Replacements in a minibinder against a DjlA-domain protein from Ponticaulis sp.

Target, a co-chaperone DjlA N-terminal domain-containing protein (possibly one domain of it): MDEFRTVGNRDMSDLVEKNDDPAILVSGALTSMHLMAAADRYLSEEEVSLIADLLYKVTGVEVGPDEIIASSREIDEKSTGGSIFWQSAFEPYRNLSLSSRGIILKSAMMVALSDGEFHDEEKRTLGDLAGWLGLTPDEYVSVLEQVRDETPGDA

Starting binder, 68 residues: SLFDFNFKGIKSIPGVLAMRITLRIVKDMIAKGESKETIVEFIDDQYNKTSDPDFKEFLLKLKEEVLQ

Modelled complex:
């Protein structure tokens, strides 16, 4: 099994075969993208478009701009801020397979690296996310290597 | 109207987002012309995998909307 590689042509039957709930996986990927993108509560049109494109690339599920905005509102409405809120939001995803938890981390990394820079605050947030998902440092590095290999630009 | 779901009052972020994503998947299956039998099989599979009572209730209502 490719431990962290589920990118490419999306097929819902692959997710079912791994016994993970595909809607739960996609919700985790979307939440992790919001974590990285929504630094000031409001997603720009550019960020919504980026999230839509990346979520489709990672999951194969087309989640339209209106649903991304609605999901952002749900998260913001429930947010109490800080690491305790986000830890609680990600804890249920610990029950997913290693592959799926890797996909959730990968989703956040793709957003973080989308502008070609990897800022220190993004590194800290991604490290926290990996911990909340129950991923080891070696698993974190493996996912980061995948994202860097797949991201156009700095070769 | 059809598939008019109210998600207010659902406190869990994983739960509410999973409901929204499931609804989108089913709407896309309908738009692609998938059979009702195929769509119900997907919903039943989700129902059997979750222990969240709010998600189960949502899935039952979604199935009713599909079968009409």
């Amino acid at each position: 099994m490719d431990e962290f590689r589920t990118v490419g042509n999306r097929d819902m039957s692959d997710l079912v075969e791994k016994n993970d709930d595909p809607a739960i996986l996609v919700s985790g990927a979307l939440t992790s993208m919001h974590l990285m993108a929504a630094a000031d509560r409001y997603l720009s049109e550019e960020e919504v478009s980026l999230i839509a494109d990346l979520l489709y690339k990672v999951t194969g599920v087309e989640v339209g701009p209106d649903e991304i905005i609605a999901s952002s509102r749900e998260i913001d409405e429930k947010s109490t801020g800080g690491s305790i809120f986000w830890q609680s939001a990600f804890e249920p995803y610990r029950n997913l397979s290693l592959s799926s938890r890797g996909i959730i981390l990968k989703s956040a990394m793709m957003v973080a690296l989308s502008d070609g820079e990897f800022h220190d605050e993004e590194k800290r947030t991604l490290g926290d996310l990996a911990g909340w998902l129950g991923l080891t440092p070696d698993e974190y590095v493996s996912v980061l290597e995948q994202v860097r290999d797949e991201t156009p630009g700095d070769a | 109207s059809l598939f008019d779901f109210n998600f207010k009052g659902i406190k869990s972020i994983p739960g509410v987002l999973a409901m929204r994503i499931t609804l989108r998947i089913v709407k896309d299956m309908i738009a692609k012309g998938e059979s009702k039998e195929t769509i119900v099989e997907f919903i039943d599979d989700q129902y059997n995998k979750t222990s969240d009572p709010d998600f189960k209730e949502f899935l039952l209502k979604l199935k009713e909307e599909v079968l009409q």

The site is a mostly helical surface of the target, with nonpolar residues such as Ala23, Ile24, Val26, Ile75 and Phe85 alongside charged Glu67, Glu74 and Lys78. The binder meets it mainly through helix 1. All structures and changes in binding described here come from computation, and none is measured. Each variant is compared with the parent sequence, meaning the best design up to that point.

1. Note I21F, which leaves predicted affinity about as it is. In helix 1, Ile21 rests against target Ala23 and Val26. The phenylalanine keeps both and reaches Ser27 and Val63, while binder Ile25 and Phe42 also come against the target. The spot seems to have room for a larger hydrophobe without rewarding it, and the parent sequence stands.

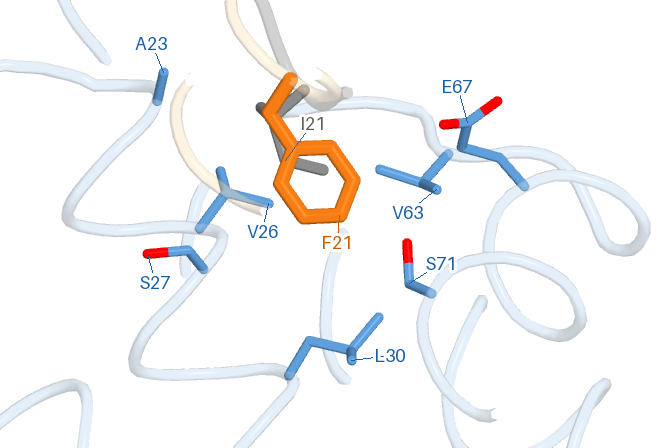
I21F near target Ala23, Val26, Ser27 and Val63, with the old side chain gray, the new one orange and target residues blue. Here and below, any dashes link polar atoms that lie close in one sampled model; the description keeps to bonds found in a majority of the models.

2. Consider K11F. Relative to the parent sequence, predicted affinity is sharply lowered. Lys11, in the loop before helix 1, only grazes target Lys78, and the variant cannot be placed reliably on the target. So slight a contact does not explain the loss, though a bulky hydrophobe may disturb this loop. Lys11 stays.

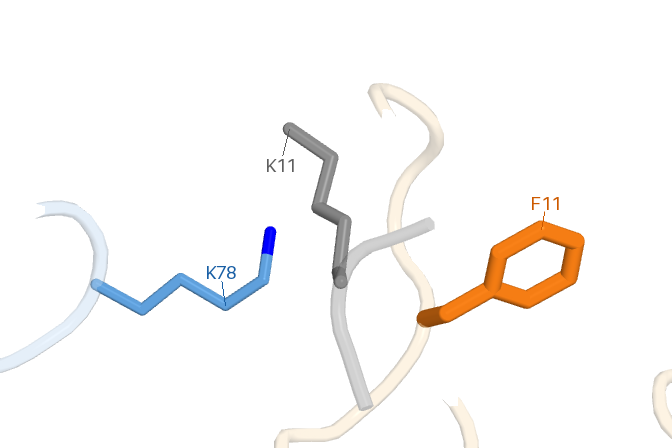
K11F beside target Lys78.

3. A18W is predicted to be strongly favorable for binding. Ala18 of helix 1 touches target Ala23 and Ile24. The tryptophan gives up Ala23, keeps Ile24, extends to Pro92 and Tyr93, and hydrogen-bonds to Tyr93. Elsewhere, binder Pro14 leaves Tyr93, Ile25 meets target Ala23, and hydrogen bonds link the Leu17 backbone to target Ser27 and Lys49 to the backbone of target Asn19. The indole probably fills space that a methyl group leaves empty, supplying both nonpolar surface and a polar partner. A18W is carried forward.

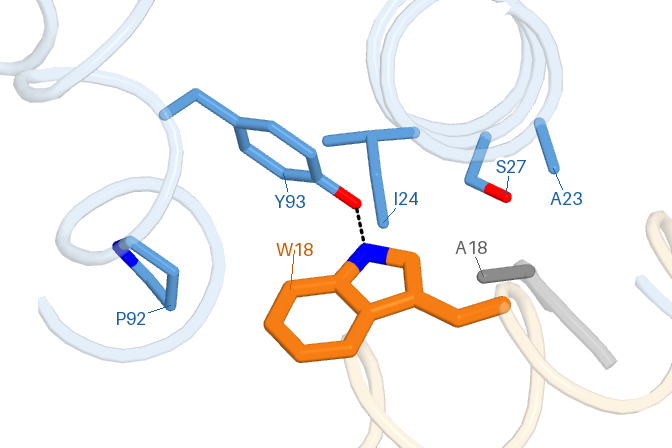
A18W among target Ala23, Ile24, Pro92 and Tyr93.

4. For the binder carrying V16Y, the modelled association is heavily disfavored relative to the parent sequence. Val16 of helix 1 lies against target Glu74, whereas the tyrosine variant has no dependable bound arrangement. A large ring may not fit where the helix runs close to the target. Valine is retained.

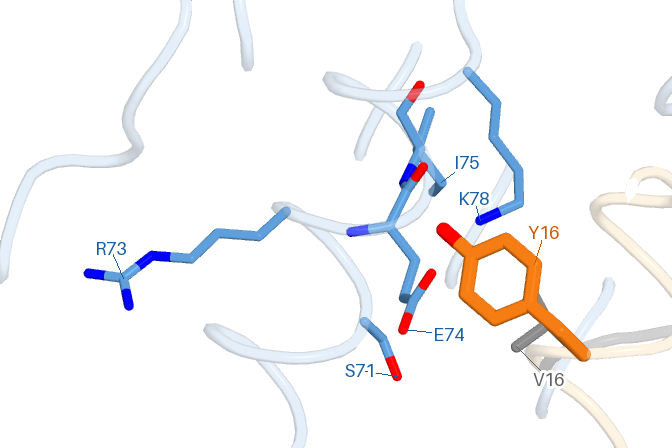
V16Y, laid onto the earlier design's pose, near target Glu74, Ile75 and Lys78.

5. Variant F55Y has a predicted affinity roughly matched to the parent sequence. Phe55, in helix 3, brushes target Ile24, and the tyrosine makes similarly faint contact with Ala23 and Ile24. The added hydroxyl appears to find no partner at this edge of the interface, and the replacement is not adopted.

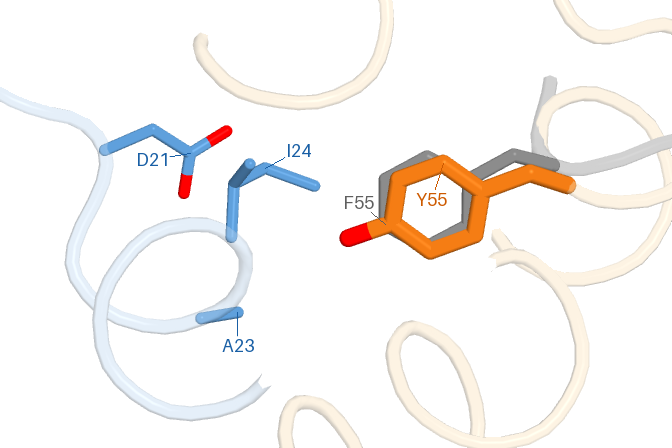
F55Y near target Ala23 and Ile24.

6. Note D28W, which greatly weakens predicted affinity. Asp28 of helix 1 has only glancing contact with target Glu62, and with tryptophan the binder's position becomes uncertain. The contacts give no clear cause. A large aromatic may simply suit this polar margin poorly, and Asp28 remains.

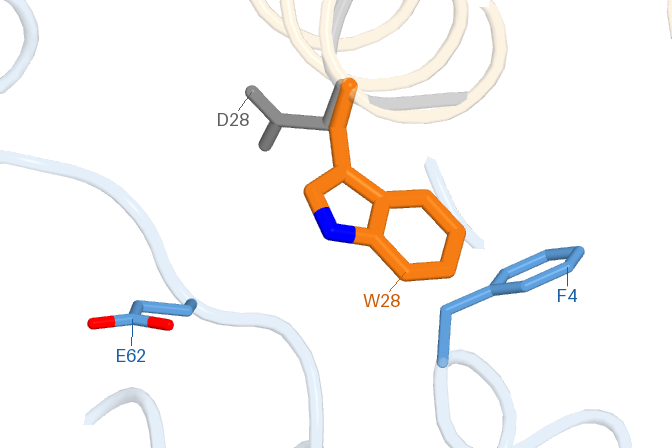
D28W, overlaid on the earlier pose, with target Phe4 and Glu62.

7. Consider I13L. Predicted affinity is raised above that of the parent sequence. Ile13 of helix 1 sits against target Ile75, Lys78 and Phe85, and leucine keeps Ile75 and Phe85 while trading Lys78 for Glu74. Binder Ile21 gains target Val63, and Leu17 loses Ile75. The two side chains are isomers, so the benefit plausibly comes from shape, or from leucine's greater preference for helices. I13L joins A18W in the parent sequence.

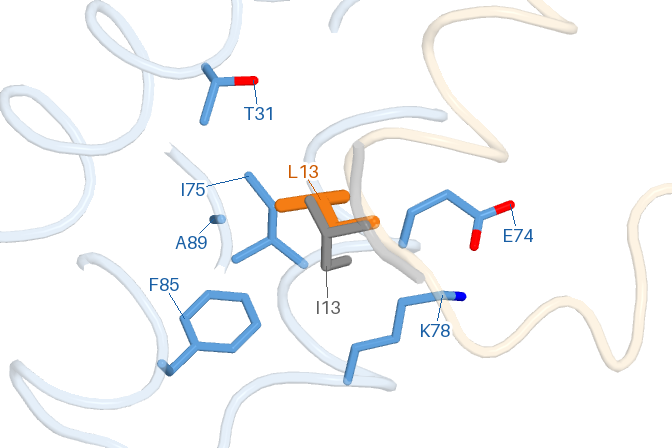
I13L among target Glu74, Ile75, Lys78 and Phe85.

8. I21E is predicted to be very unfavorable for binding. Ile21 now contacts target Ala23, Val26 and Val63, and the glutamate variant yields no trustworthy complex. A carboxylate would be costly to bury among these nonpolar groups, and target Glu67 may repel it. Since phenylalanine is tolerated here, hydrophobic character seems to matter more than exact size. Ile21 is kept.

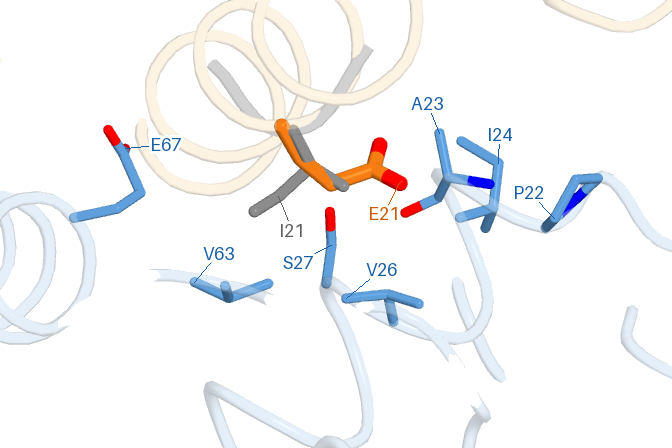
I21E, superimposed on the earlier pose, near target Ala23, Val26, Val63 and Glu67.

9. For the binder carrying F42I, the modelled association is about on par with the parent sequence. Phe42 of helix 2 leans on target Pro22, while isoleucine makes no consistent contact with the target. The ring's contact therefore seems to contribute little. The parent sequence is unchanged.

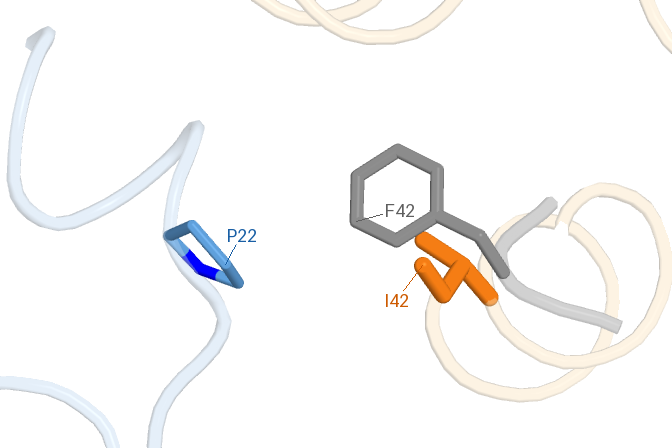
F42I beside target Pro22.

10. Variant Q46S shows increased predicted affinity relative to the parent sequence. Gln46 of helix 2 lies against target Asp21, and serine turns that contact into a hydrogen bond. Helix 1 adjusts too: Pro14 regains target Tyr93, Val16 meets Lys78 and Leu17 regains Ile75, while Arg20 loses its salt bridge to Glu74 and Ile21 leaves Val63. A short hydroxyl side chain probably pairs with the carboxylate at little cost in flexibility, although the reseating may also contribute. Q46S is carried forward with A18W and I13L.

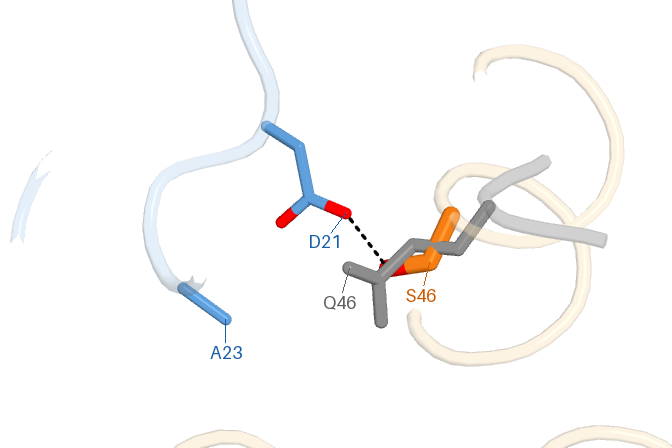
Q46S near target Asp21 and Ala23.

11. Note R20L, which weakens predicted affinity severely. Arg20 of helix 1 lies along target Glu67 and forms a salt bridge with it. With leucine, no binding arrangement is well supported. Leucine has neither the reach nor the guanidinium group of arginine, and so probably cannot engage this acidic patch. Arg20 stays.

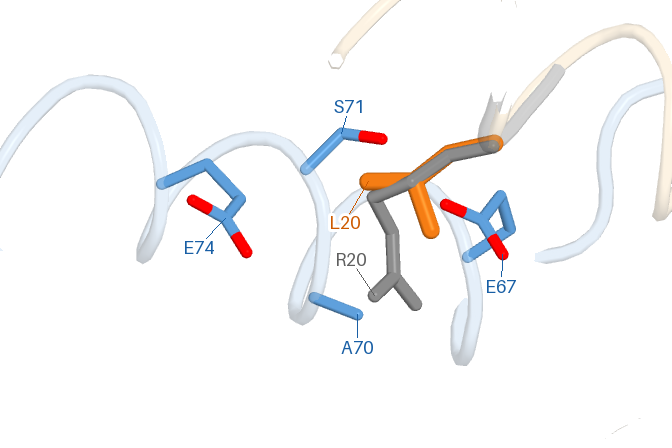
R20L, laid onto the earlier pose, facing target Glu67, Ala70, Ser71 and Glu74.

12. Consider F42Y. Predicted affinity is neither appreciably raised nor lowered. Phe42 only skims target Pro22 in the present parent sequence, whereas tyrosine settles against it and hydrogen-bonds to target Asp21. Meanwhile, binder Pro14 loses Tyr93 and Val16 loses Lys78. These changes may cancel, or the position may matter little, as the isoleucine variant also suggests. Phe42 is retained.

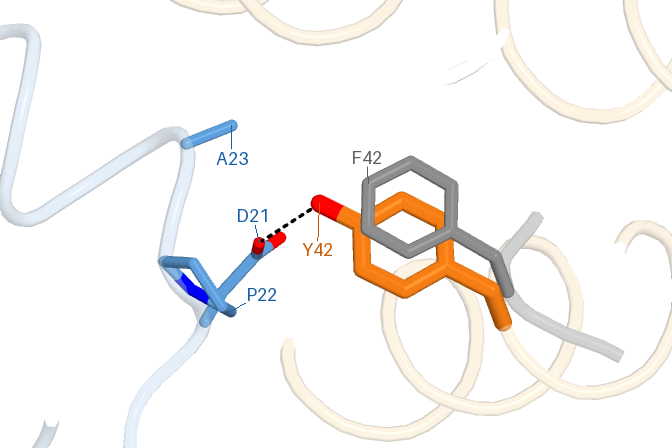
F42Y near target Asp21 and Pro22.

13. L17E is predicted to be highly unfavorable for binding. Leu17, in the middle of the binding face of helix 1, rests on target Ser71 and Ile75, with a backbone hydrogen bond to Ser27. Glutamate hydrogen-bonds to both serines but leaves Ile75. Binder Arg20 and Arg24 gain salt bridges to Glu74 and Glu67, respectively, while the bond from the Ile10 backbone to Lys78 is lost, as are the contacts of Pro14 with Tyr93 and Val16 with Glu74. The new polar pairings apparently cannot pay for burying a charge and losing nonpolar contact. Leucine remains.

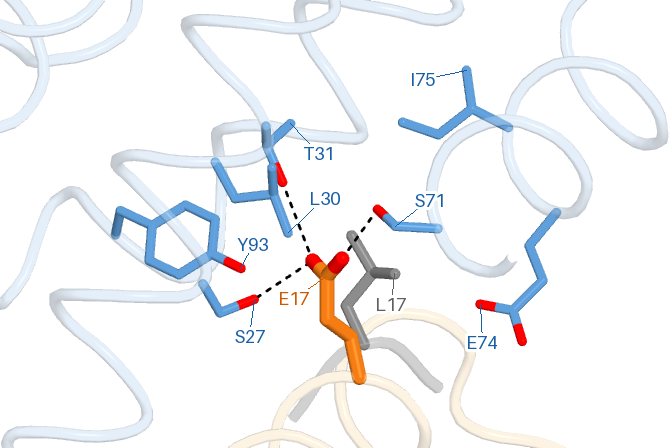
L17E among target Ser27, Ser71, Glu74 and Ile75.

14. For the binder carrying K11D, the modelled association is comparable to that of the parent sequence. Like lysine, aspartate at this loop position only grazes target Lys78. Reversing the charge has little effect, which suggests that the trouble with phenylalanine lies in its bulk or hydrophobicity. The replacement is not taken up.

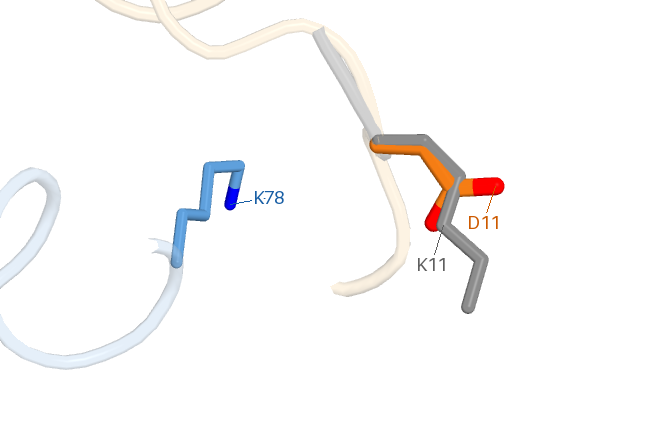
K11D beside target Lys78, with the old binder laid onto the new pose.

15. Variant I25L has essentially the same predicted affinity as the parent sequence. Both side chains contact target Ala23 and Val61 from helix 1. This patch seems indifferent to where the side chain branches, although the same exchange helps at position 13. Ile25 stays.

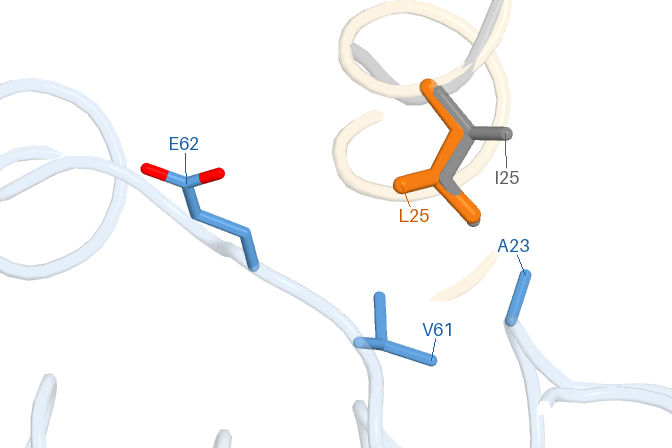
I25L near target Ala23, Val61 and Glu62.

16. Note R20K, which markedly weakens predicted affinity. Arg20 forms a salt bridge with target Glu67, and although lysine keeps the charge, the variant finds no convincing placement. Taken with R20L, this suggests a need for arginine itself, whose longer side chain and flat guanidinium can offer a carboxylate paired hydrogen bonds. The parent sequence stands.

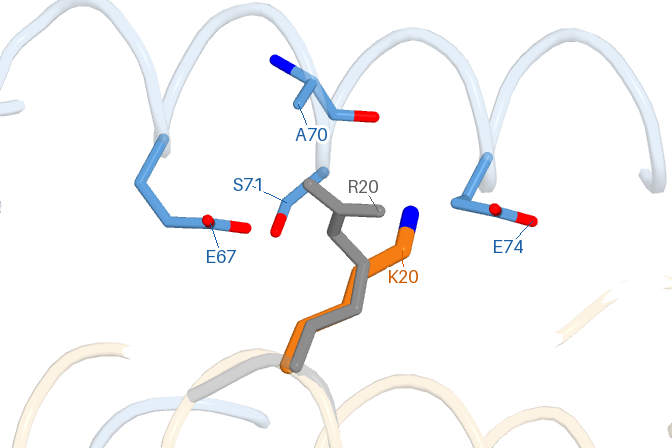
R20K, overlaid on the earlier pose, facing target Glu67, Ser71 and Glu74.

17. Consider L17P. Predicted affinity falls far below that of the parent sequence. Proline keeps the backbone hydrogen bond to target Ser27 but loses leucine's contacts with Ser71 and Ile75. Binder Trp18 and Ile21 move against Ser27 and Arg20 gains a salt bridge to Glu74, while contacts of Leu13 with Glu74, Val16 with Lys78 and Arg20 with Glu67 lapse. As with glutamate, the lost cover over Ile75 probably matters, and proline may also distort the helix. Leu17 is kept.

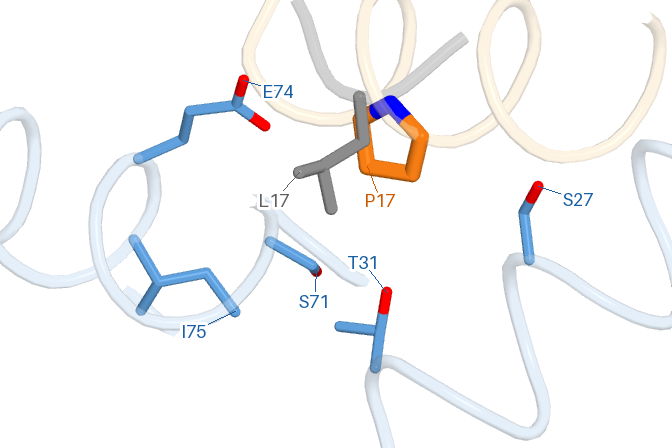
L17P near target Ser27, Ser71 and Ile75.

18. V16H is predicted to be strongly unfavorable for binding. Val16 now lies against target Glu74 and Lys78, and with histidine the modelled complex is unreliable. Histidine and tyrosine both bring polar rings, so the inference is that this spot prefers a compact aliphatic group despite its charged neighbors. Valine remains.

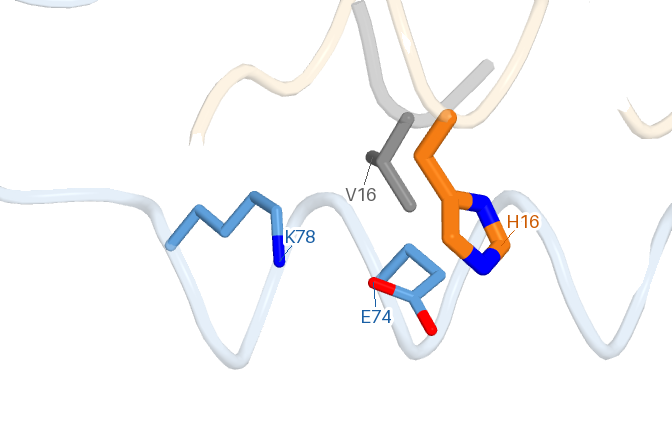
V16H beside target Glu74 and Lys78.

19. For the binder carrying R24E, the modelled association is greatly disfavored relative to the parent sequence. Arg24 of helix 1 rests against target Glu67, and the glutamate variant has no well-defined position on the target. Replacing a positive charge with a negative one beside that carboxylate probably turns attraction into repulsion. Arg24 is retained.

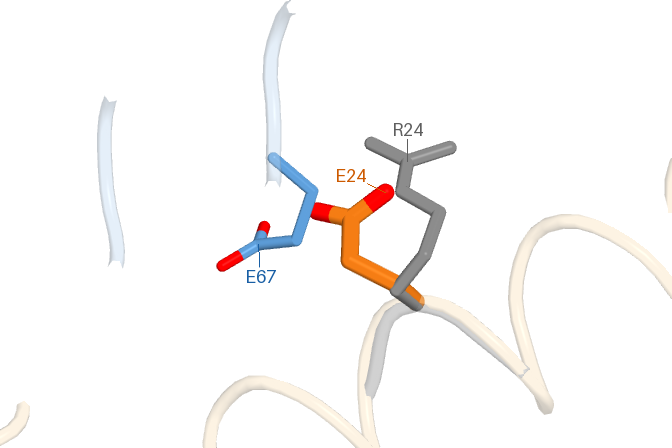
R24E, superimposed on the earlier pose, beside target Glu67.

The best design overall carries I13L, A18W and Q46S. It is predicted to bind far better than the starting binder, and its interface is modelled with confidence.

Final binder: SLFDFNFKGIKSLPGVLWMRITLRIVKDMIAKGESKETIVEFIDDSYNKTSDPDFKEFLLKLKEEVLQ

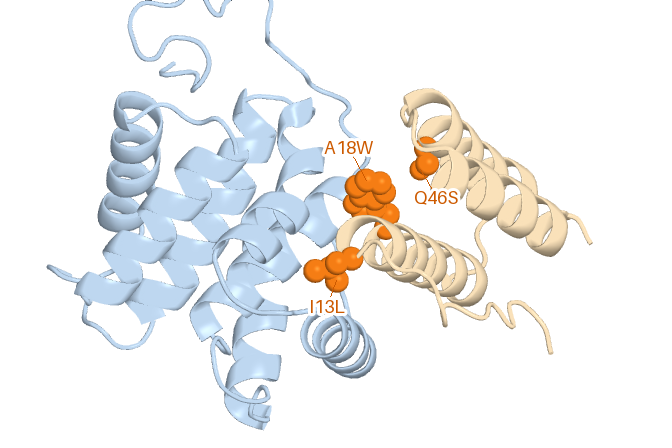
The whole final complex, with the target pale blue, the binder pale orange and the side chains that differ from the start as orange spheres.

For this target, the predictions favor a helix with a closely fitted hydrophobic face. Binder position 18 gives the largest gain, with a tryptophan that spans target Ile24, Pro92 and Tyr93 and hydrogen-bonds to the tyrosine. Leucines at 13 and 17 cover target Ile75, the first also reaching Phe85. Position 16 does best with compact valine, and position 21 with a hydrophobe, either isoleucine or phenylalanine, over target Ala23 and Val26. Binder Pro14 and the Ile10 backbone also contact the target, but neither position is varied.

Around that face, the predictions favor arginines at binder positions 20 and 24, next to target Glu67, and serine at 46 as a hydrogen-bond partner for target Asp21. Positions 25, 42 and 55 accept the replacements tried without benefit, and position 11 accepts either charge. The changes to avoid are acidic residues at 17, 21 or 24, proline at 17, polar rings at 16, leucine or even lysine at 20, and bulky aromatics at 11 or 28, where the original side chains hardly reach the target.